Scientist: An aspartate on one of the target's strands meets a phenylalanine, a leucine and an arginine from the binder. The target is the rRNA maturation RNase YbeY from Candidatus Legionella polyplacis, possibly just one domain.

Target sequence: MKKKYYIDIQYSHKNYIPIKTKTIIFWAKLILKNLIKTAEITIKFVCPNEIIQLNYLYRKKNKITNILSFPSSISTYKKLNYQFLGDIIICTKILKIESKKIDQPFKKYLALMIIHGILHLLGFNHIEKKEKIIMKNLENKLLIKLGFKLK

Starting minibinder, 93 residues: DEEELVSDFAGAIKSGEEIDSERVVERVKELARKYKTFLDIKFQLRNVQYLFAELLAENGRGEESDLIEKLARKGAKEVLEERGYIVVSYEDN

Co-folded model of the target and the binder:
């Protein structure tokens, strides 16, 4: 069966990031190819106000966050071309602040957050120590595949 | 709702008539405009695609699901763009 991906990148009107959309699509496709045969995802870049509103509307939390993931309730449907994974919302401003705080290049940190978001859509988590190790190892492997050095 | 939208095309699908692509896009846009967030629009889009795929398959027209999926995405994308979002989509060949 041929691997097929549909990747939807959205930007809020005033939320530009210094990474080309083609690069983000390339990363998402390569990540998905290593994890699942077919997928449809949305990655949306938003400002702080928008992510706060979404967090309140859907999670009932009135606070800012760097990323929100909304897994699809429909995992696989044979009659459609793609398996719907869900939506990833990333707050660009928070990622910029965090990357400076941890002294990591923004490009690498963004790639990590996209990997992190996709793994959450697939059901990975990092609540328990064993799960955290498994998820971190996979994140590192995928970062290397995207062309980044660990450190 | 998404069921009413799909039912509007049921006659054409059952009779073997060509589905009016422009009308599908416009009906999807009308549905999408009822919803406040892109998350709700995407959910309804998936419901529309699902219901069309079922109806097409039941009438021996399952191969047309690709076109319908693209038309529904076009309608949803246009509504998001009307609201000021920039939308860039990638699909494998």
């Amino acid at each position: 069966m041929k691997k097929k991906y549909y990747i939807d990148i959205q930007y809020s009107h005033k939320n530009y990031i210094p990474i080309k959309t083609k690069t983000i699509i390339f990363w998402a496709k390569l990540i998905l190819k290593n994890l699942i045969k077919t997928a449809e995802i949305t990655i949306k870049f938003v400002c702080p106000n928008e992510i706060i509103q979404l967090n309140y509307l859907y999670r009932k939390k009135n606070k800012i966050t760097n990323i929100l993931s909304f897994p699809s309730s429909i995992s696989t449907y044979k009659k459609l071309n793609y398996q719907f994974l869900g939506d990833i919302i990333i707050c660009t401003k928070i990622l910029k602040i965090e990357s400076k705080k941890i002294d990591q290049p923004f490009k690498k940190y963004l790639a990590l957050m996209i990997i992190h978001g996709i793994l959450h859509l697939l059901g990975f988590n990092h609540i328990e120590k064993k799960e955290k190790i498994i998820m971190k190892n996979l994140e590192n492997k995928l970062l290397i595949k995207l062309g980044f050095k660990l450190k | 709702d998404e069921e009413e939208l799909v039912s509007d095309f049921a006659g054409a699908i059952k009779s073997g008539e060509e589905i009016d692509s422009e009308r599908v896009v416009e009906r999807v846009k009308e549905l999408a405009r009822k919803y406040k967030t892109f998350l709700d629009i995407k959910f309804q889009l998936r419901n529309v695609q699902y219901l069309f795929a079922e109806l097409l398959a039941e009438n021996g027209r399952g191969e047309e699901s690709d076109l319908i999926e693209k038309l529904a995405r076009k309608g949803a994308k246009e509504v998001l763009e009307e609201r000021g979002y920039i939308v860039v989509s990638y699909e494998d060949n």

Colleague: That is the target's Asp87. The binder's third helix lies across it, with the fourth helix alongside, while a binder strand pairs with the target's strand from Ile7 to Tyr11. Every structure and binding outcome here is computed, and none is measured. Each step is compared with the parent, the best design so far.

Scientist: Tell me whether R46Y+R73Y leaves predicted binding better or worse.

Colleague: Far worse. In the parent, Arg46 on the third helix forms a salt bridge with the target's Asp87, and Arg73 on the fourth forms one with its Glu40. Tyrosine lacks their charge, a plausible cause, though the variant has no reliable pose to inspect.

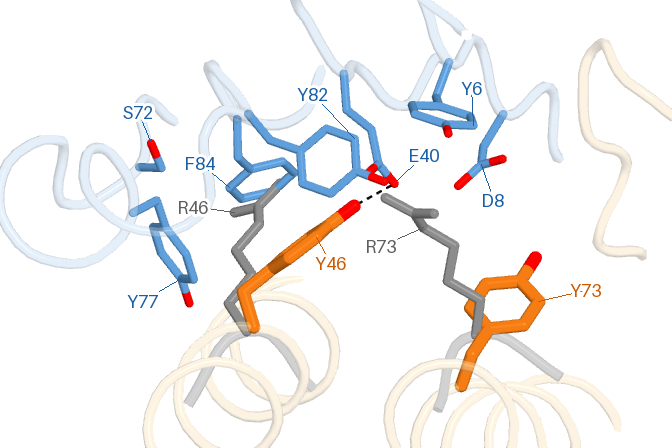
R46Y+R73Y near the target's Glu40 and Phe84, with old side chains gray, new ones orange and target residues blue. Each close-up shows one of several predicted models, with close polar atoms joined by dashes; a bond that most other predictions lack is treated as absent in the text.

Scientist: Does R73Y+Y90M leave the modelled affinity intact?

Colleague: No, it is predicted to drop sharply. Besides removing Arg73's charge, this replaces the binder strand's Tyr90, which rests against the target's Ile7 and Ile25 and hydrogen-bonds to Lys29. The variant's placement is uncertain, and either swap could be responsible.

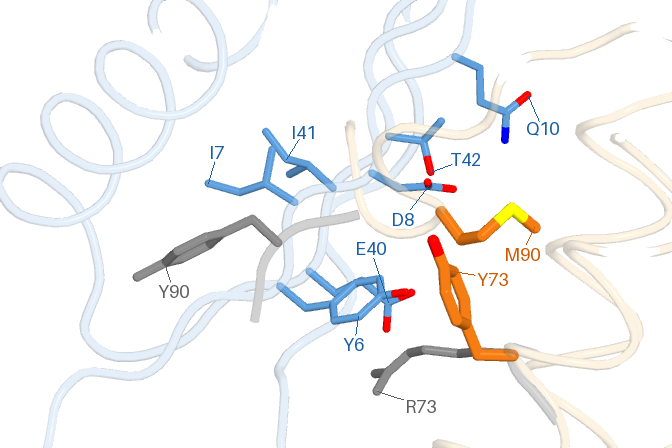
R73Y+Y90M laid onto the parent's pose, near the target's Tyr6, Ile7 and Glu40.

Scientist: Is R46L+V88L predicted to bind more strongly?

Colleague: No, it appears to bind much more weakly, with no dependable pose. Leucine cannot reproduce Arg46's salt bridge, and on the binder's strand it might crowd the spot where Val88 meets the target's Thr21.

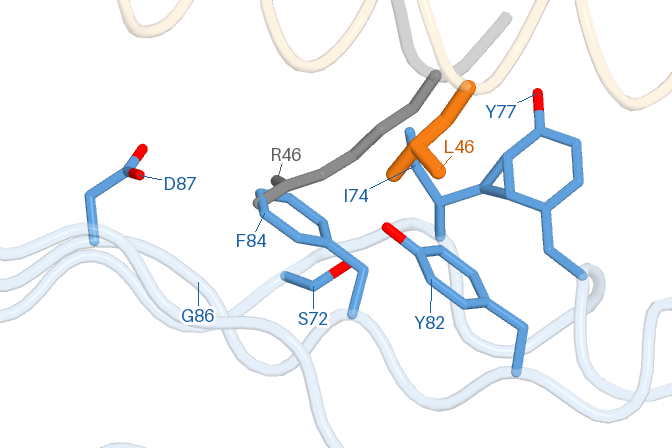
R46L near the target's Phe84, Gly86 and Asp87.

Scientist: What is your verdict on K42H+E54F+E91H: help, hindrance or neither?

Colleague: A large predicted hindrance. The parent's Lys42, on the third helix, pairs with the target's Asp8 and Glu40; Glu54, further along, only grazes its Lys79; and Glu91, on the strand, hydrogen-bonds to its Tyr82. Without a trustworthy pose, I cannot apportion the blame.

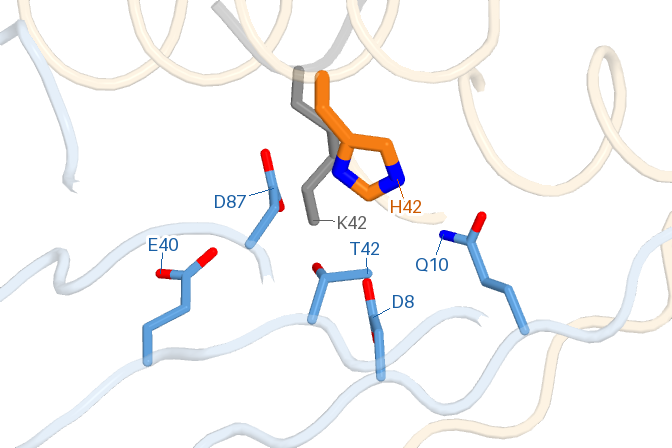
K42H near the target's Asp8, Glu40 and Thr42.

Scientist: Does K42Q+Q49M come out better or worse?

Colleague: Better in the prediction, so it becomes the parent. Gln42 gives up lysine's salt bridges but keeps the hydrogen bond to the target's Thr42 and settles against Asp87. Position 49, on the same helix, trades the target's Leu80 for Phe84, a suitable partner for nonpolar methionine. The binder's Arg46 also gains the target's Glu40 and Gly86 backbone, perhaps because a competing positive charge is gone.

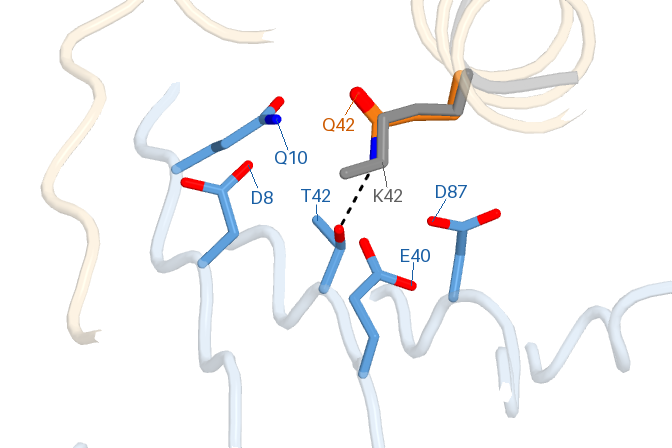
K42Q near the target's Glu40, Thr42 and Asp87.

Scientist: Does the affinity survive R46I+E91R?

Colleague: No, predicted affinity falls steeply and the pose is unreliable. Isoleucine cannot supply Arg46's polar contacts. The parent's Glu91 now has a salt bridge to the target's Lys3, which arginine might repel instead.

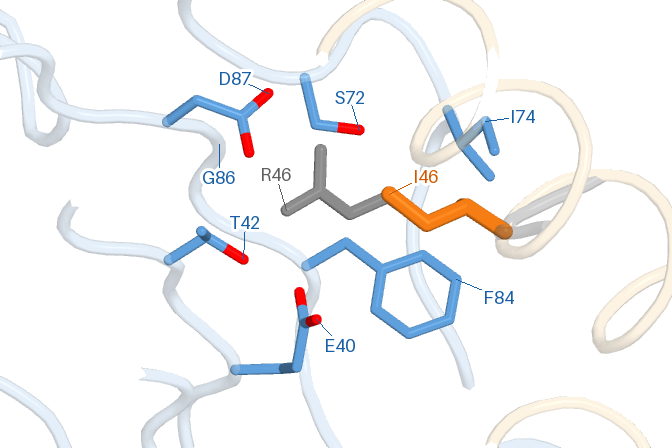
R46I laid onto the parent's pose, near the target's Glu40, Gly86 and Asp87.

Scientist: Is F43Q+I86L expected to bind more strongly?

Colleague: No, it appears comparable, so the parent stays. On the third helix, Gln43 replaces a glancing contact with a hydrogen bond to the target's Ser73, while the binder's Asp66 loses one to Asn81. On the strand, Leu86 keeps isoleucine's side-chain and backbone contacts with the target's Tyr11.

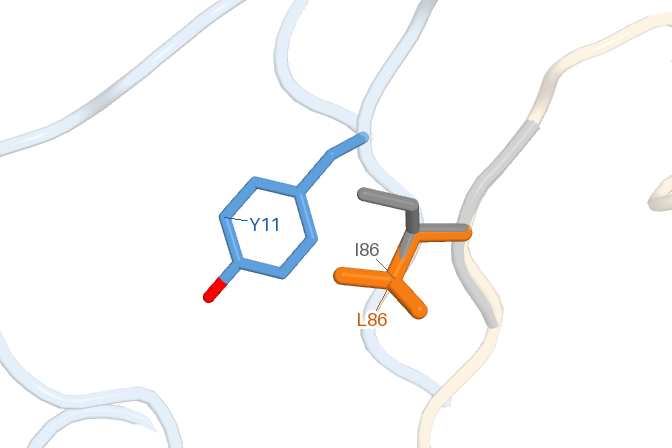
I86L beside the target's Tyr11.

Scientist: Is E91Y+N93Q a help or a hindrance?

Colleague: Neither, as modelled, and it is not kept. Tyr91 stays against the target's Tyr6 but loses Lys3 and Tyr82, while the terminal Gln93 merely brushes the target. A new salt bridge from the binder's Asp92 to the target's Lys33 may compensate.

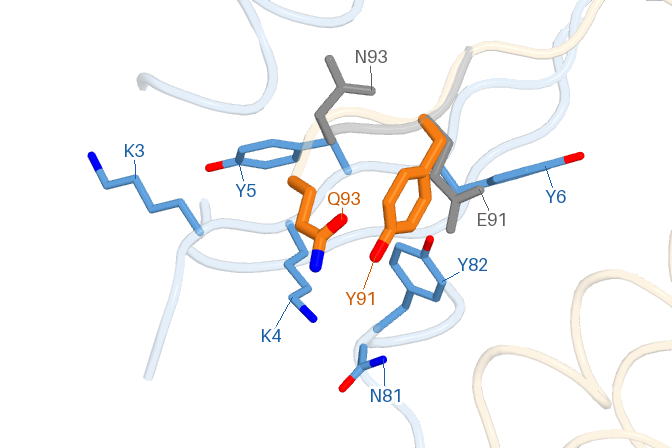
E91Y+N93Q near the target's Lys3, Tyr6 and Tyr82.

Scientist: Tell me whether Y50W+I86F+D92Y is better or worse.

Colleague: Predicted binding is far worse. Trp50, on the third helix, adds the target's Tyr77 to its contacts, and Phe86 shifts its side chain from Tyr11 toward His13 and Lys14. Just past the binder's strand, Tyr92 loses aspartate's hydrogen bonds to the target's Tyr5 and its salt bridge to Lys29, and neighboring Tyr90 loses contacts too. I suspect the strand's end loosens, though no swap is isolated.

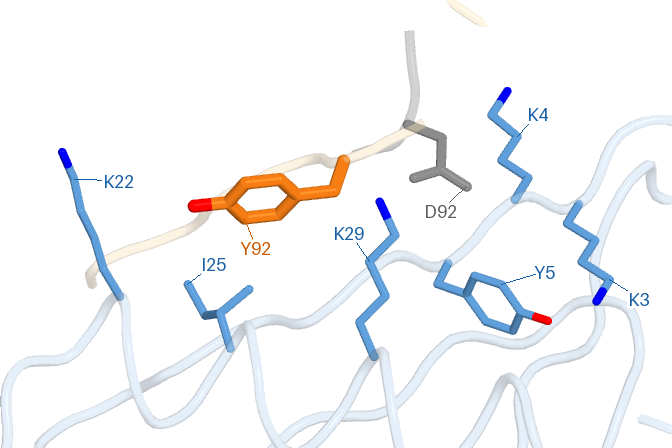
D92Y near the target's Tyr5 and Lys29.

Scientist: Does F43H+R73Q+E91A leave affinity intact?

Colleague: No, computed affinity drops heavily, with no clear placement. Glutamine cannot form Arg73's salt bridge to the target's Glu40, and alanine cannot make Glu91's polar contacts. Phe43 touches the target only lightly, making it a less obvious suspect.

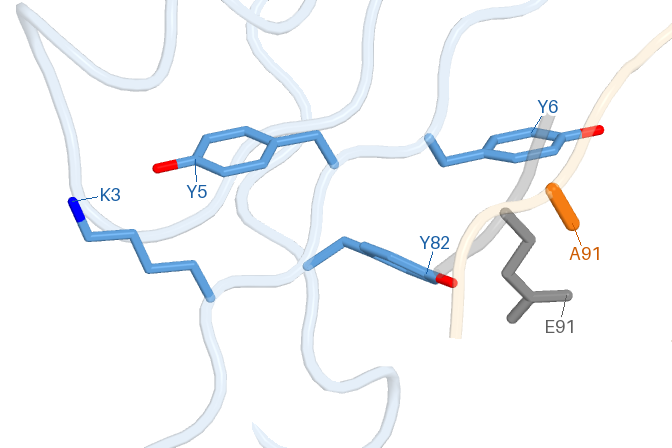
E91A near the target's Lys3, Tyr6 and Tyr82.

Scientist: Is F43L+A53W+I86M predicted to bind more strongly?

Colleague: No, about equally, so the parent stands. Leu43 makes no lasting contact, and Met86 holds the target's Tyr11 as isoleucine does. Trp53, on the third helix, reaches the target's Tyr82 and Phe84, where alanine meets Lys79 and Leu80. That aromatic contact may offset the binder's Arg46 letting go of Glu40 and Gly86.

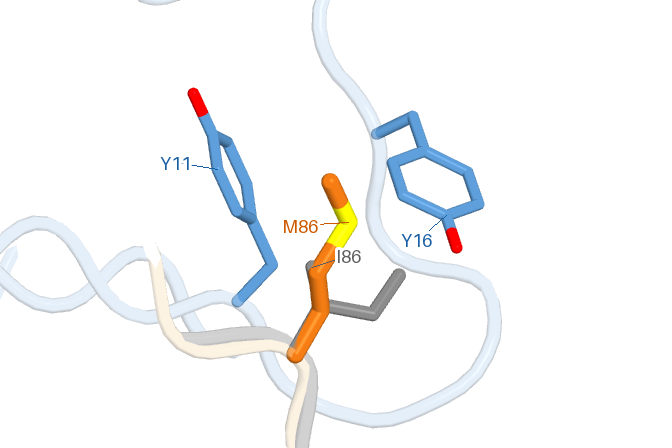
I86M near the target's Tyr11 and Tyr16.

Scientist: Your verdict on L39P+R46Q+V87L?

Colleague: A major hindrance in the prediction, and no credible pose emerges. The parent's Leu39 nestles against the target's Tyr58 and Phe70, and proline could remove that contact or distort the helix. Gln46 lacks arginine's charge, and Leu87 enlarges a strand residue facing the target's Gln10. Any of them could contribute.

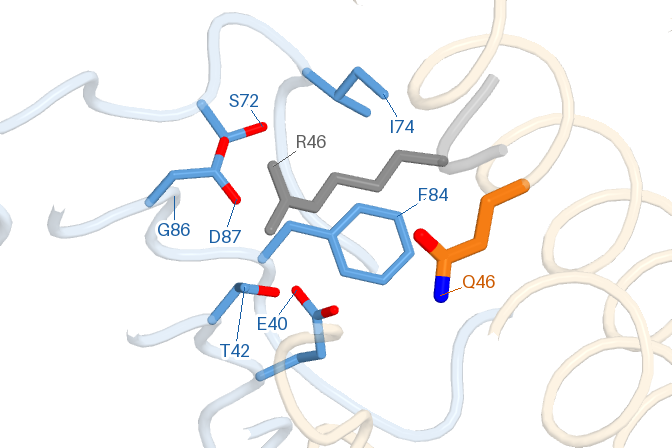
R46Q laid onto the parent's pose, near the target's Glu40 and Asp87.

Scientist: Does L45K+Y50K leave binding better or worse?

Colleague: Better, as predicted, and both swaps carry forward. On the third helix, Leu45 has no stable partner, whereas Lys45 forms a salt bridge with the target's Glu40. Lys50 keeps the target's Ile74 but releases Leu80, and the binder's Ala53 and Glu54 now meet the target's Tyr77. The charge pair and the resettled helix may both help.

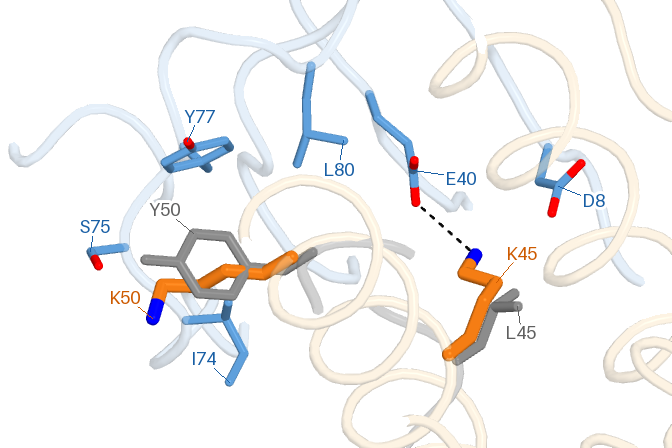
L45K+Y50K near the target's Glu40, Ile74 and Tyr77.

Scientist: Is affinity intact with D66S+E69I?

Colleague: Yes, predicted affinity holds, and the parent remains. These fourth-helix swaps give up hydrogen bonds to the target's Asn81, while Ile69 finds its Tyr6, Tyr82 and Phe84. It looks like an even trade of polar for nonpolar contact. The binder's Arg73 also exchanges its Glu40 salt bridge for a hydrogen bond to the target's Ile7 backbone, so that bridge alone may not explain its role.

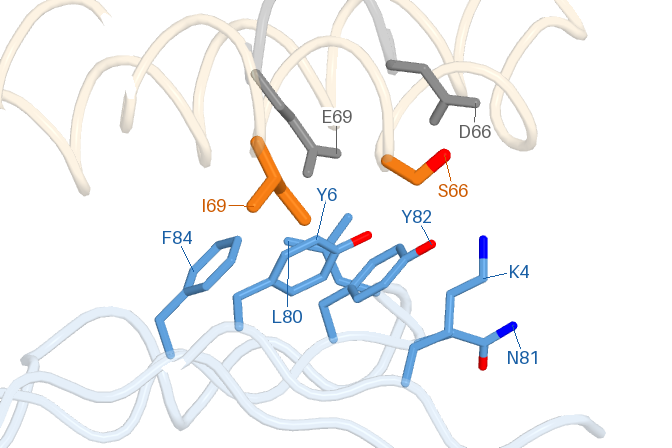
D66S+E69I near the target's Tyr6, Asn81, Tyr82 and Phe84.

Scientist: Is R46A+E91K expected to bind more strongly?

Colleague: No, it appears far weaker. Ala46 retains only the target's Phe84, losing Glu40, Asp87, Ile74 and Gly86, and the binder's Gln42, Met49 and Lys50 shed contacts too. That suggests arginine seats the helix, although Lys91 also loses the target's Tyr82.

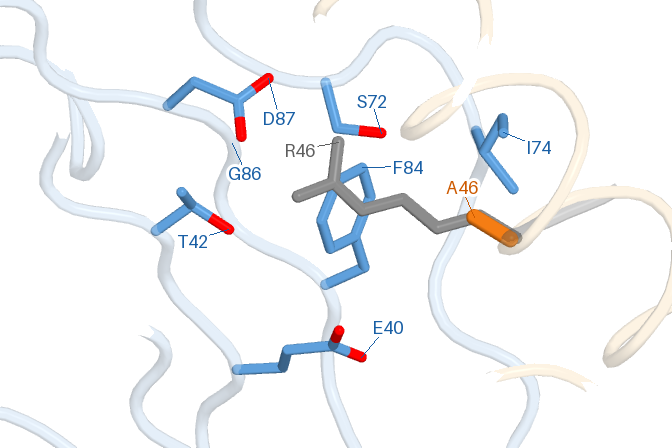
R46A near the target's Glu40, Phe84 and Asp87.

Scientist: Does K45W+A57R help or hinder?

Colleague: It is predicted to hinder greatly. Trp45 touches the target's Phe84, but neither it nor the binder's Arg46 pairs with Glu40. Further along the helix, Arg57 puts a positive charge beside the target's Lys79, where alanine fits without conflict. Charge mismatch at both sites is a likely explanation.

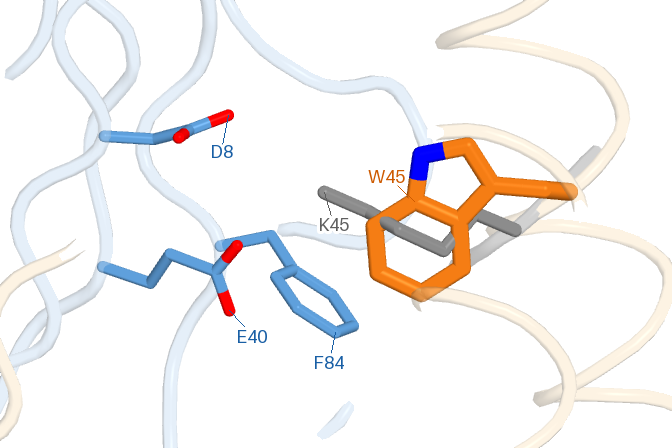
K45W near the target's Asp8, Glu40 and Phe84.

Scientist: Tell me whether N47S+A57D+E91D is better or worse.

Colleague: Better in predicted binding, and it becomes the parent. Asp57 forms a salt bridge with the target's Lys78 and a hydrogen bond to Tyr77, so a negative charge seems to suit this lysine-bearing loop. Ser47, on the third helix, keeps the target's Ile74, and Asp91 keeps Tyr6 and Tyr82. The contacts point to Asp57, but the three swaps come together.

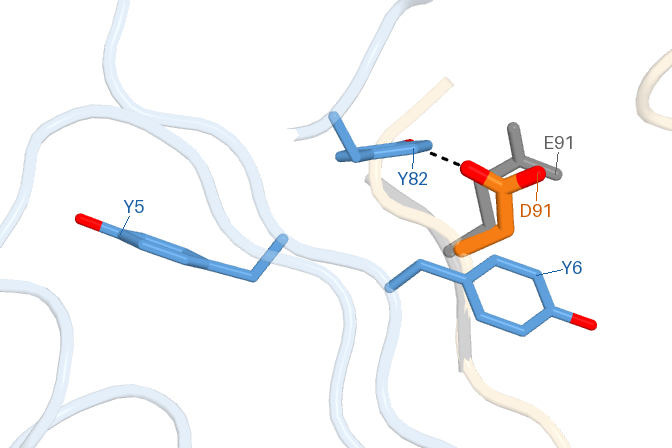
E91D near the target's Tyr5, Tyr6 and Tyr82.

Scientist: Which design is best overall?

Colleague: That one, carrying K42Q+L45K+N47S+Q49M+Y50K+A57D+E91D. It is predicted to bind far better than the start, with a confidently modelled interface.

Final sequence: DEEELVSDFAGAIKSGEEIDSERVVERVKELARKYKTFLDIQFQKRSVMKLFAELLDENGRGEESDLIEKLARKGAKEVLEERGYIVVSYDDN

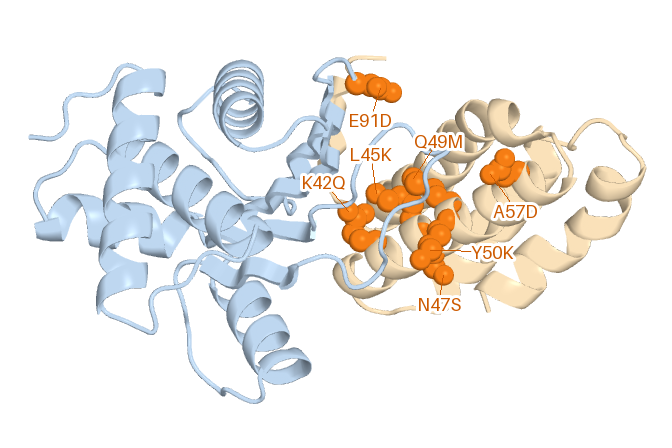
The final complex, with the target pale blue, the binder pale orange and side chains that differ from the start as orange spheres.

Scientist: So what does this target want from a binder?

Colleague: The predictions favor a helix matched to its charges: Arg46 and Lys45 facing the target's Glu40 and Asp87 region, neutral Gln42 nearby, and Asp57 by the target's Lys78. Nonpolar Phe38, Leu39 and Met49 cover the target's Ile89, Phe70 and Phe84, respectively. They also favor keeping Arg73 and the paired strand, with an aliphatic residue at 86, tyrosine at 90, aspartate at 92 and an acid at 91, though tyrosine seems tolerated there. Positions 43, 66 and 69 look more forgiving.

The predictions disfavor replacing Arg46 or Arg73, placing positive charge at 57 or 91, and putting bulky aromatics at 45 or 92. Each of those warnings rests on combined swaps, and the most consistent concerns Arg46.